# Stepwise edits to a nanobody against a KTSC domain-containing protein

The target was a KTSC domain-containing protein from Hymenobacter.

Target sequence: MQRRPVRSTSLKAVGYEAATQTLEIEYRHGGLVRYAGVPAAIHAALLQLPNKALFVEQVLERGYEREQVRG

Starting nanobody, numbered sequentially along the chain: QVQLQESGGGSVQAGGSLTLSCAASGYTSSILVVGWFRQAPGKENEGVAAIIMRTGAKTYADSVKGRFTISRDNAKDTVYLRMNSLKPEDTAIYYCASLRRNSTSVSGFDYWGQGTQVTVSS

A model of the two together, with the target as the first chain:
Amino acid sequence: MQRRPVRSTSLKAVGYEAATQTLEIEYRHGGLVRYAGVPAAIHAALLQLPNKALFVEQVLERGYEREQVRG
Amino acid sequence: QVQLQESGGGSVQAGGSLTLSCAASGYTSSILVVGWFRQAPGKENEGVAAIIMRTGAKTYADSVKGRFTISRDNAKDTVYLRMNSLKPEDTAIYYCASLRRNSTSVSGFDYWGQGTQVTVSS
């Protein structure tokens, strides 16, 4: 999955694959987390909003199945 | 089937304050996030602040932290943006927008207000 760099103090990059509705968060500390069943609208909103880490915590962590891929 | 209407824009001198309102109607229980965005002439649309409706958690762009406050009225489907210590650089059309839980939009926020002009003179 290709990931795009993002402007954040804790997040390094975000990847999204619409065909599988899979969103991937790469952390600056080296962790890699996947969220399943994420609609394209949620991914787009994450990219549009200022504090992305808060959106991950408040929307992704609360609404979608999570898999720790690395770290 | 959400409608958003902004109000409260206007002209103020630098250092002044304004409060914007975003009144929501329709199926407002479907709203997950309300955000304020702004667009200055010749610039890209910028996310300014957002509030997660279920938890009340708030976020701000670095350029407005400490000066702007997003809030909501528990009795009404209304979200506010209180803007203090305004600068000429804050001059823009301000839009409120909503993200619904079940949005199928590929562009993210699926309902937008018409915008309200804020002009800050030096």

No binding measurements entered this work, and every structure and outcome was a computed prediction.

## Step 1: Ser105→Asn

The Ser105→Asn variant was predicted to bind the target more strongly than the starting nanobody, and it became the incumbent, the design on which further edits were made. In the binder's CDR3, Ser105 had formed a backbone-to-backbone hydrogen bond with target Ala41, whereas asparagine only grazed that residue. These contacts did not explain the gain.

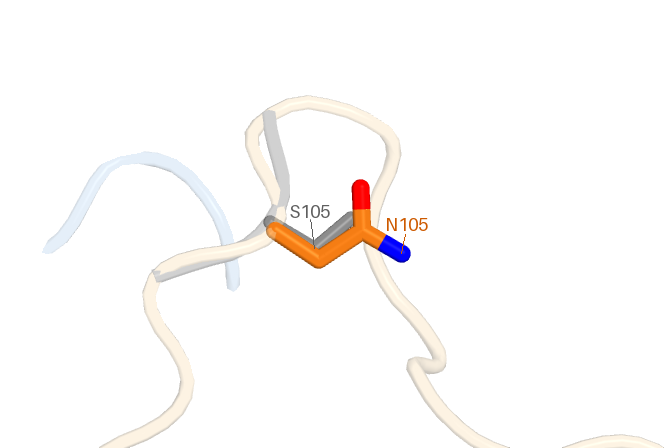
Ser105→Asn, with the old side chain in gray and the new in orange; target residues, blue in close-ups, were too distant to be drawn here. The close-ups each come from a single predicted structure, whose polar contacts are dashed; only those that persist from model to model count as bonds in the text.

## Step 2: Ser107→Val/Gly108→Leu

With Ser107→Val/Gly108→Leu, binding was expected to be far poorer than the incumbent's. In CDR3, the backbone of Ser107 had hydrogen-bonded to target Gln48, and Gly108 had lain lightly against target Ala41, Ala44, Ala45 and Gln48. The variant could not be placed reliably on the target. Leucine may have been too bulky so near this helix, although its effect was not separable from valine's.

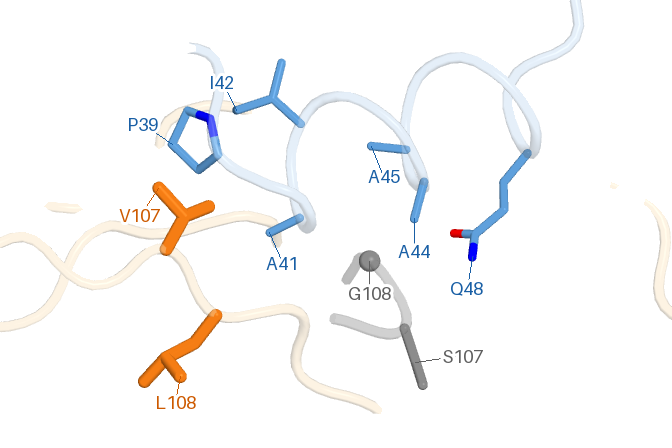
Ser107→Val/Gly108→Leu superimposed on the earlier pose, beside target Ala41, Ala44, Ala45 and Gln48.

## Step 3: Leu99→Val/Asn105→Asp

Computed binding strength for Leu99→Val/Asn105→Asp was much lower than for the incumbent. Leu99 in CDR3 had packed against target Ala41, Ile42 and Ala45, of which the shorter valine reached only Ala41. Binder Asp105 made no lasting contact, while binder Phe109 gained packing and a backbone hydrogen bond with target Gln48. Lost hydrophobic coverage was a plausible cause, though the new charge may have contributed.

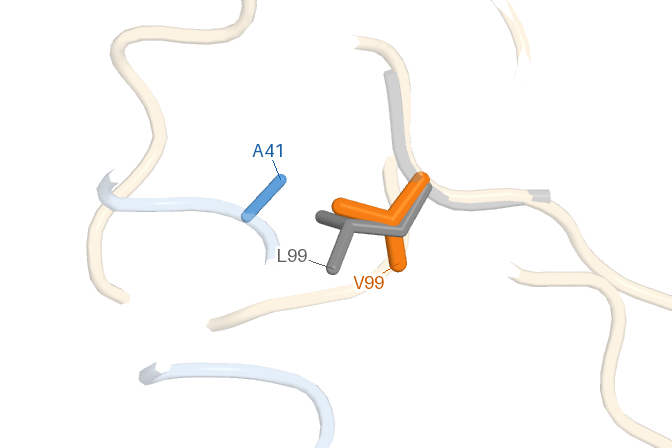
Leu99→Val near target Ala41, with the old binder superimposed on the new pose.

## Step 4: Val33→Arg/Phe109→Gly

For Val33→Arg/Phe109→Gly, the predicted verdict on binding was strongly unfavorable. Val33 in CDR1 had skimmed target Leu49, Phe55 and Val59, and Phe109 in CDR3 had rested on target Ala45 and Leu49. No dependable model of the complex emerged. Either edit could have been responsible, since one put a long, charged side chain beside a nonpolar patch and the other removed a ring that covered part of it.

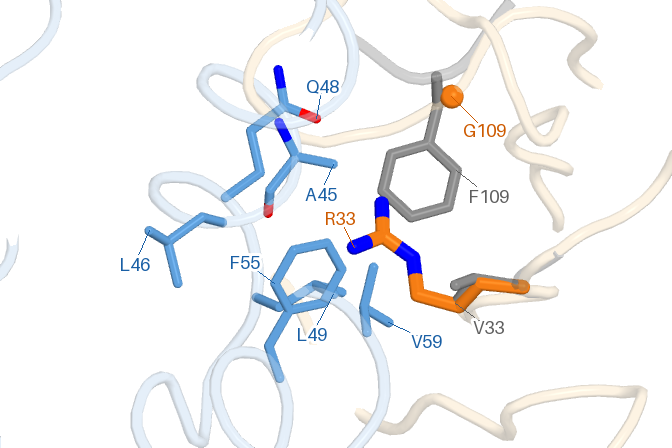
Val33→Arg/Phe109→Gly overlaid on the earlier pose, with target Ala45, Leu49, Phe55 and Val59.

## Step 5: Arg54→Met/Thr59→Ile

Arg54→Met/Thr59→Ile was favorable for modelled binding, and both CDR2 edits joined Asn105 in the incumbent. Binder Arg54 had stood near the like charge of target Arg62, whereas the neutral methionine had no persistent contact. Binder Thr59 had packed against target Pro50, Asn51 and Leu54 and hydrogen-bonded to the Asn51 backbone; isoleucine instead met target Pro50, Leu54 and Phe55. Binder Ala61 also reached target Pro50, while binder Leu99 left target Ala45. Relief of repulsion, better nonpolar packing or both may have helped.

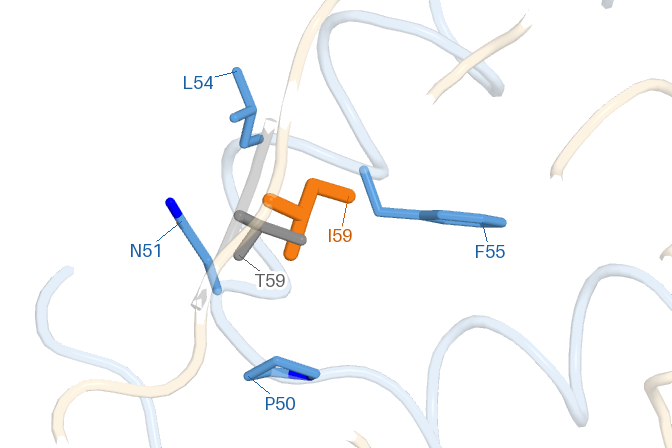
Thr59→Ile among target Pro50, Asn51, Leu54 and Phe55.

## Step 6: Ile59→Thr/Val106→Pro

Predicted binding after Ile59→Thr/Val106→Pro was weaker than the incumbent's. The threonine hydrogen-bonded to the backbone of target Pro50 and packed against Asn51 and Leu54, but no longer against Phe55. In CDR3, proline reduced valine's packing on target Ala40 to glancing contacts. Binder Ala57 gained target Leu54 as binder Ala61 lost target Pro50. Both edits gave up nonpolar contact, so either might have caused the decline.

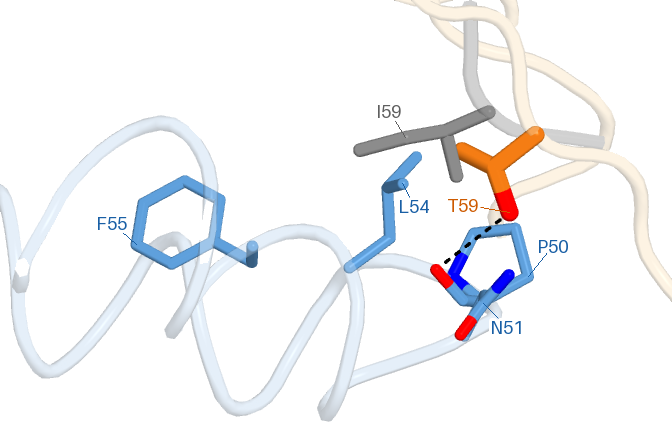
Ile59→Thr beside target Pro50, Asn51, Leu54 and Phe55.

## Step 7: Arg100→Ile/Asn105→Ile

The Arg100→Ile/Asn105→Ile variant was predicted to bind far less strongly than the incumbent. CDR3 position 100 had no stable target contact before or after, and Ile105 merely brushed target Ala41, much as asparagine had brushed Ala40 and Ala41. The contacts left so large a loss unexplained.

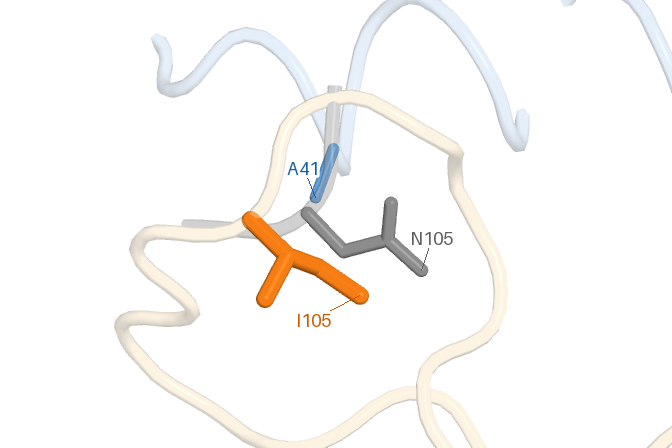
Asn105→Ile next to target Ala41.

## Step 8: Leu32→Ile/Val106→Asn

With Leu32→Ile/Val106→Asn, binding was expected to be poorer than the incumbent's. At CDR1 position 32, both isomers made only faint contact with target Ile42 and Val59. Binder Val106 had packed against target Ala40, but the polar asparagine only skirted Ala40 and Ala44. This suggested that the small hydrophobic contact mattered, even though binder Leu99 regained target Ala45, but the edits were not tested apart.

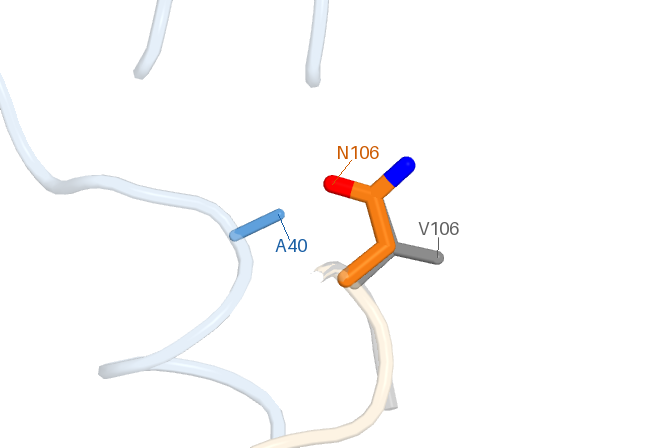
Val106→Asn next to target Ala40.

## Step 9: Ser103→Tyr/Gly108→Asp

Modelled binding strength for Ser103→Tyr/Gly108→Asp was lower than for the incumbent. Both CDR3 positions had been marginal contacts; now tyrosine packed against target Pro39 and aspartate hydrogen-bonded to target Gln48. Framework Phe37 also met target Gln48 and Leu49. However, binder Ser107 lost its backbone bond to Gln48, and binder Val106 exchanged packing on target Ala40 for a backbone bond to target Ala41. The larger side chains may have shifted the loop at a net cost.

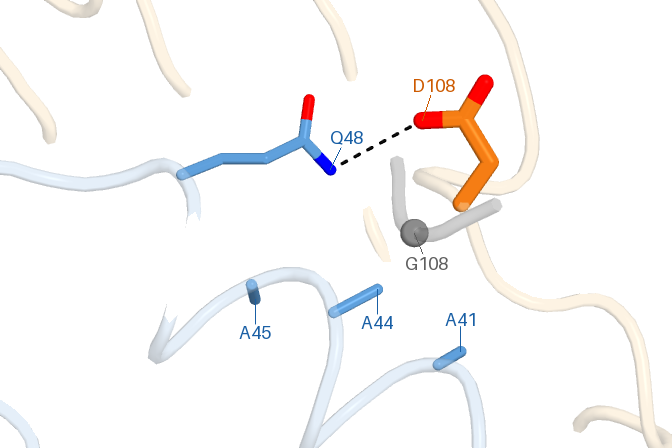
Gly108→Asp facing target Ala41, Ala44, Ala45 and Gln48.

## Step 10: Ile59→Asn/Asn105→Gly

For Ile59→Asn/Asn105→Gly, the computed verdict on binding was unfavorable. Binder Asn59 replaced isoleucine's nonpolar contacts with packing on target Asn51 and hydrogen bonds to its backbone and to target Gln58. Binder Gly105 stayed peripheral. Some contacts formed elsewhere, but binder Thr55 and Ser107 lost their bonds to target Gln58 and Gln48, respectively. The new polar contacts apparently did not repay these losses, though glycine's flexibility may also have mattered.

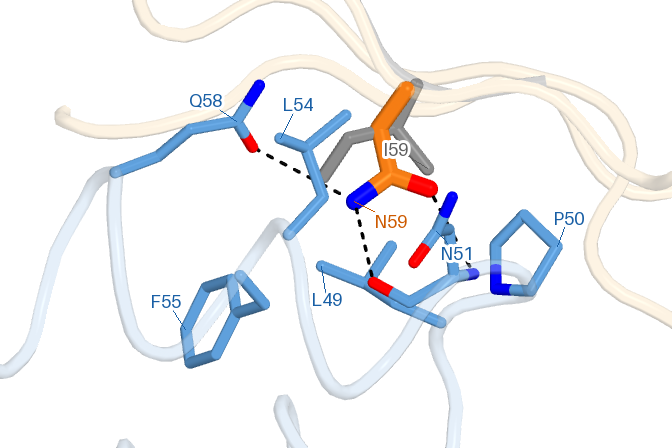
Ile59→Asn with target Pro50, Asn51, Leu54, Phe55 and Gln58.

## Step 11: Ile59→Thr/Asn105→Ser

Ile59→Thr/Asn105→Ser, which restored two starting residues, was highly unfavorable for predicted binding. Threonine packed against target Pro50 and bonded to its backbone, but gave up target Leu54 and Phe55, and binder Ala61 lost Pro50. Serine recovered its backbone bond to target Ala41. Thinner CDR2 packing probably added to the disadvantage of serine seen in step 1.

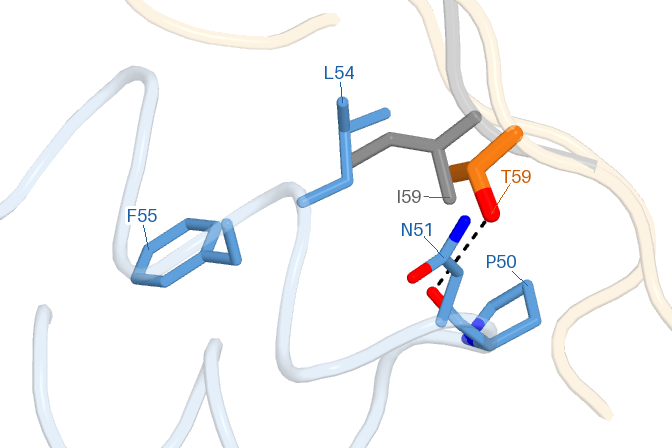
Ile59→Thr with target Pro50, Asn51, Leu54 and Phe55.

## Step 12: Ala57→Leu

Computed binding after Ala57→Leu was much weaker than the incumbent's. Ala57 in CDR2 had rested on target Gln58, and leucine added target Leu54. Framework Phe37 gained target Leu49, but binder Ile59 came away from target Phe55. Since the edit stood alone, the loss belonged to it, perhaps because the extra bulk kept CDR2 from seating closely on the helix.

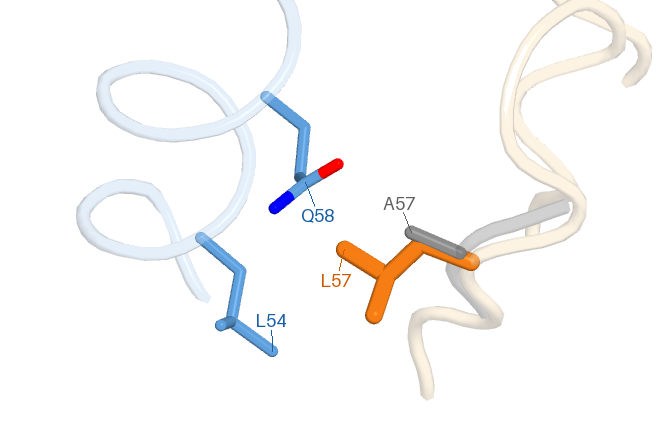
Ala57→Leu against target Leu54 and Gln58.

## Step 13: Lys58→Thr/Asn105→Ser

The Lys58→Thr/Asn105→Ser variant was predicted to bind less strongly than the incumbent. CDR2 position 58 scarcely reached target Leu54 with either residue. Binder Ser105 again bonded to the backbone of target Ala41 and binder Leu99 regained target Ala45, but binder Val106 lost target Ala40. The result agreed with the earlier preference for asparagine over serine, without excluding a cost from removing lysine.

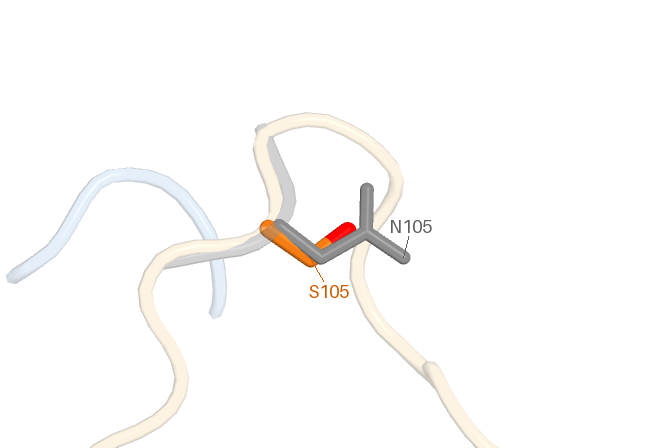
Asn105→Ser, with no target residue near enough to be drawn.

## Step 14: Asn102→Asp

With Asn102→Asp, binding was expected to be comparable to the incumbent's, and the edit was not kept. Neither residue at this CDR3 position held a contact with the target, which was probably why the added negative charge mattered little.

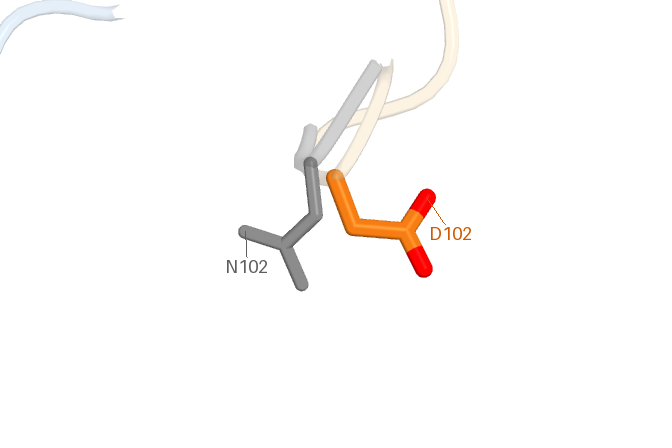
Asn102→Asp, with no target residue within drawing distance.

## Step 15: Asn105→Ile/Phe109→Leu

Predicted binding strength for Asn105→Ile/Phe109→Leu was far below the incumbent's. Binder Leu109 lost the ring's packing on target Ala45 and Leu49 and only grazed Gln48, while binder Ile105 had no consistent contact. Framework Phe37 picked up target Gln48 and Leu49. Hydrophobicity alone seemed unable to replace phenylalanine's size and shape, although Ile105 had also accompanied the large loss in step 7.

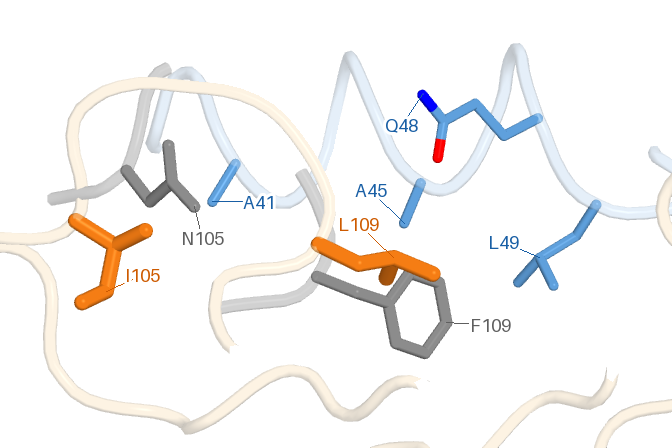
Asn105→Ile/Phe109→Leu with target Ala41, Ala45, Gln48 and Leu49.

## Step 16: Asn105→Phe/Gly108→Phe

For Asn105→Phe/Gly108→Phe, the modelled verdict on binding was strongly unfavorable. The original CDR3 residues had lightly touched the target helix between Ala40 and Gln48, and with two rings in their place no trustworthy pose was found. As in step 2, crowding at binder position 108 was a reasonable but unisolated explanation.

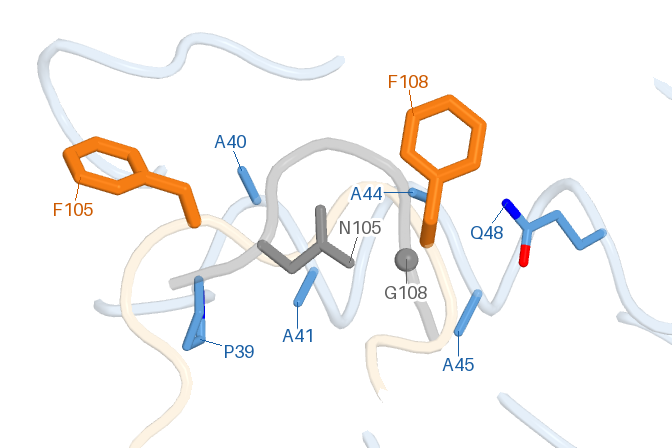
Asn105→Phe/Gly108→Phe superimposed on the earlier pose, along target Ala40, Ala41, Ala44, Ala45 and Gln48.

## Step 17: Ala50→Trp/Ile59→Thr

Ala50→Trp/Ile59→Thr was favorable for predicted binding, and both CDR2 edits entered the incumbent. Binder Ala50 had packed only against target Leu49. Tryptophan spanned target Leu49, Pro50, Leu54 and Phe55 and hydrogen-bonded to the Pro50 backbone, while binder Thr59 bonded to target Asn51 and packed against it and Leu54. Binder Leu32, Phe37 and Leu99 gained packing on target Val59, Leu49 and Phe55, respectively; binder Ile52, Thr55 and Leu99 lost it on target Val59, Arg62 and Ala41.

Threonine had accompanied losses in steps 6 and 11. Here the indole plausibly took over the nonpolar surface that isoleucine had covered, freeing binder position 59 for a polar role, though tryptophan was never tested alone.

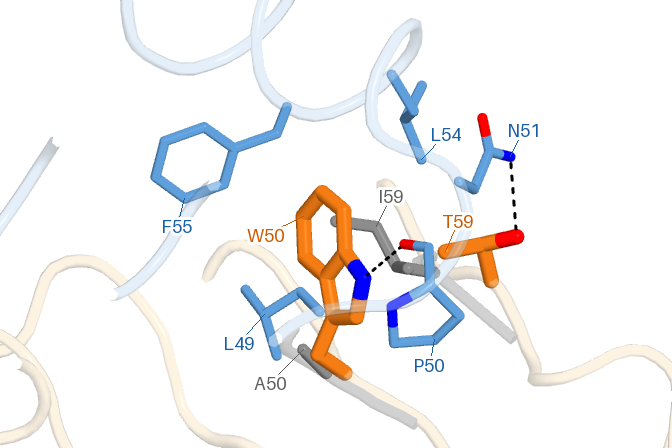
Ala50→Trp/Ile59→Thr with target Leu49, Pro50, Asn51, Leu54 and Phe55.

## The combined edits: Ala50→Trp/Arg54→Met/Ser105→Asn

The design from step 17 was the best overall, with a confidently modelled interface and far stronger predicted binding than the start. It carried three net edits, since binder position 59 had returned to threonine.

Final sequence: QVQLQESGGGSVQAGGSLTLSCAASGYTSSILVVGWFRQAPGKENEGVAWIIMMTGAKTYADSVKGRFTISRDNAKDTVYLRMNSLKPEDTAIYYCASLRRNSTNVSGFDYWGQGTQVTVSS

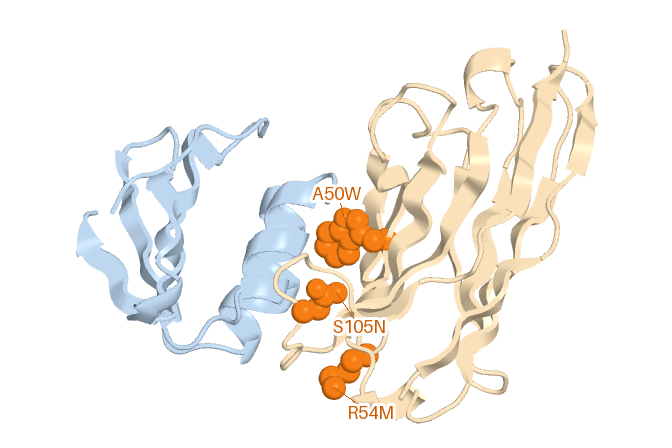
The whole final complex, with the target in pale blue, the binder in pale orange and the side chains from Ala50→Trp/Arg54→Met/Ser105→Asn as orange spheres.

The predictions favored a binder that covered the target's nonpolar patch of Leu49, Pro50, Leu54 and Phe55. Tryptophan at binder position 50 with threonine at 59 served best, while isoleucine appeared preferable at 59 when 50 was alanine. In CDR3, the favored design kept large hydrophobic side chains, Leu99 on target Ile42 and Phe55 and Phe109 on target Ala45 and Leu49, with the smaller Val106 on target Ala40. Binder Leu32, Phe37, Ile52 and Ala61 extended the packing. Around it, hydrogen bonds joined binder Thr55 to target Gln58, the binder Ser107 backbone to target Gln48, and binder Arg101 to target Val59 and Tyr64.

The predictions also favored small binder residues against the helices, Ala57 and probably Gly108, together with asparagine at 105 and possibly a neutral residue at 54, near target Arg62. Largely on the evidence of paired edits, they disfavored enlarging those small residues, shortening binder Leu99 or Phe109, and trading nonpolar packing for additional hydrogen bonds.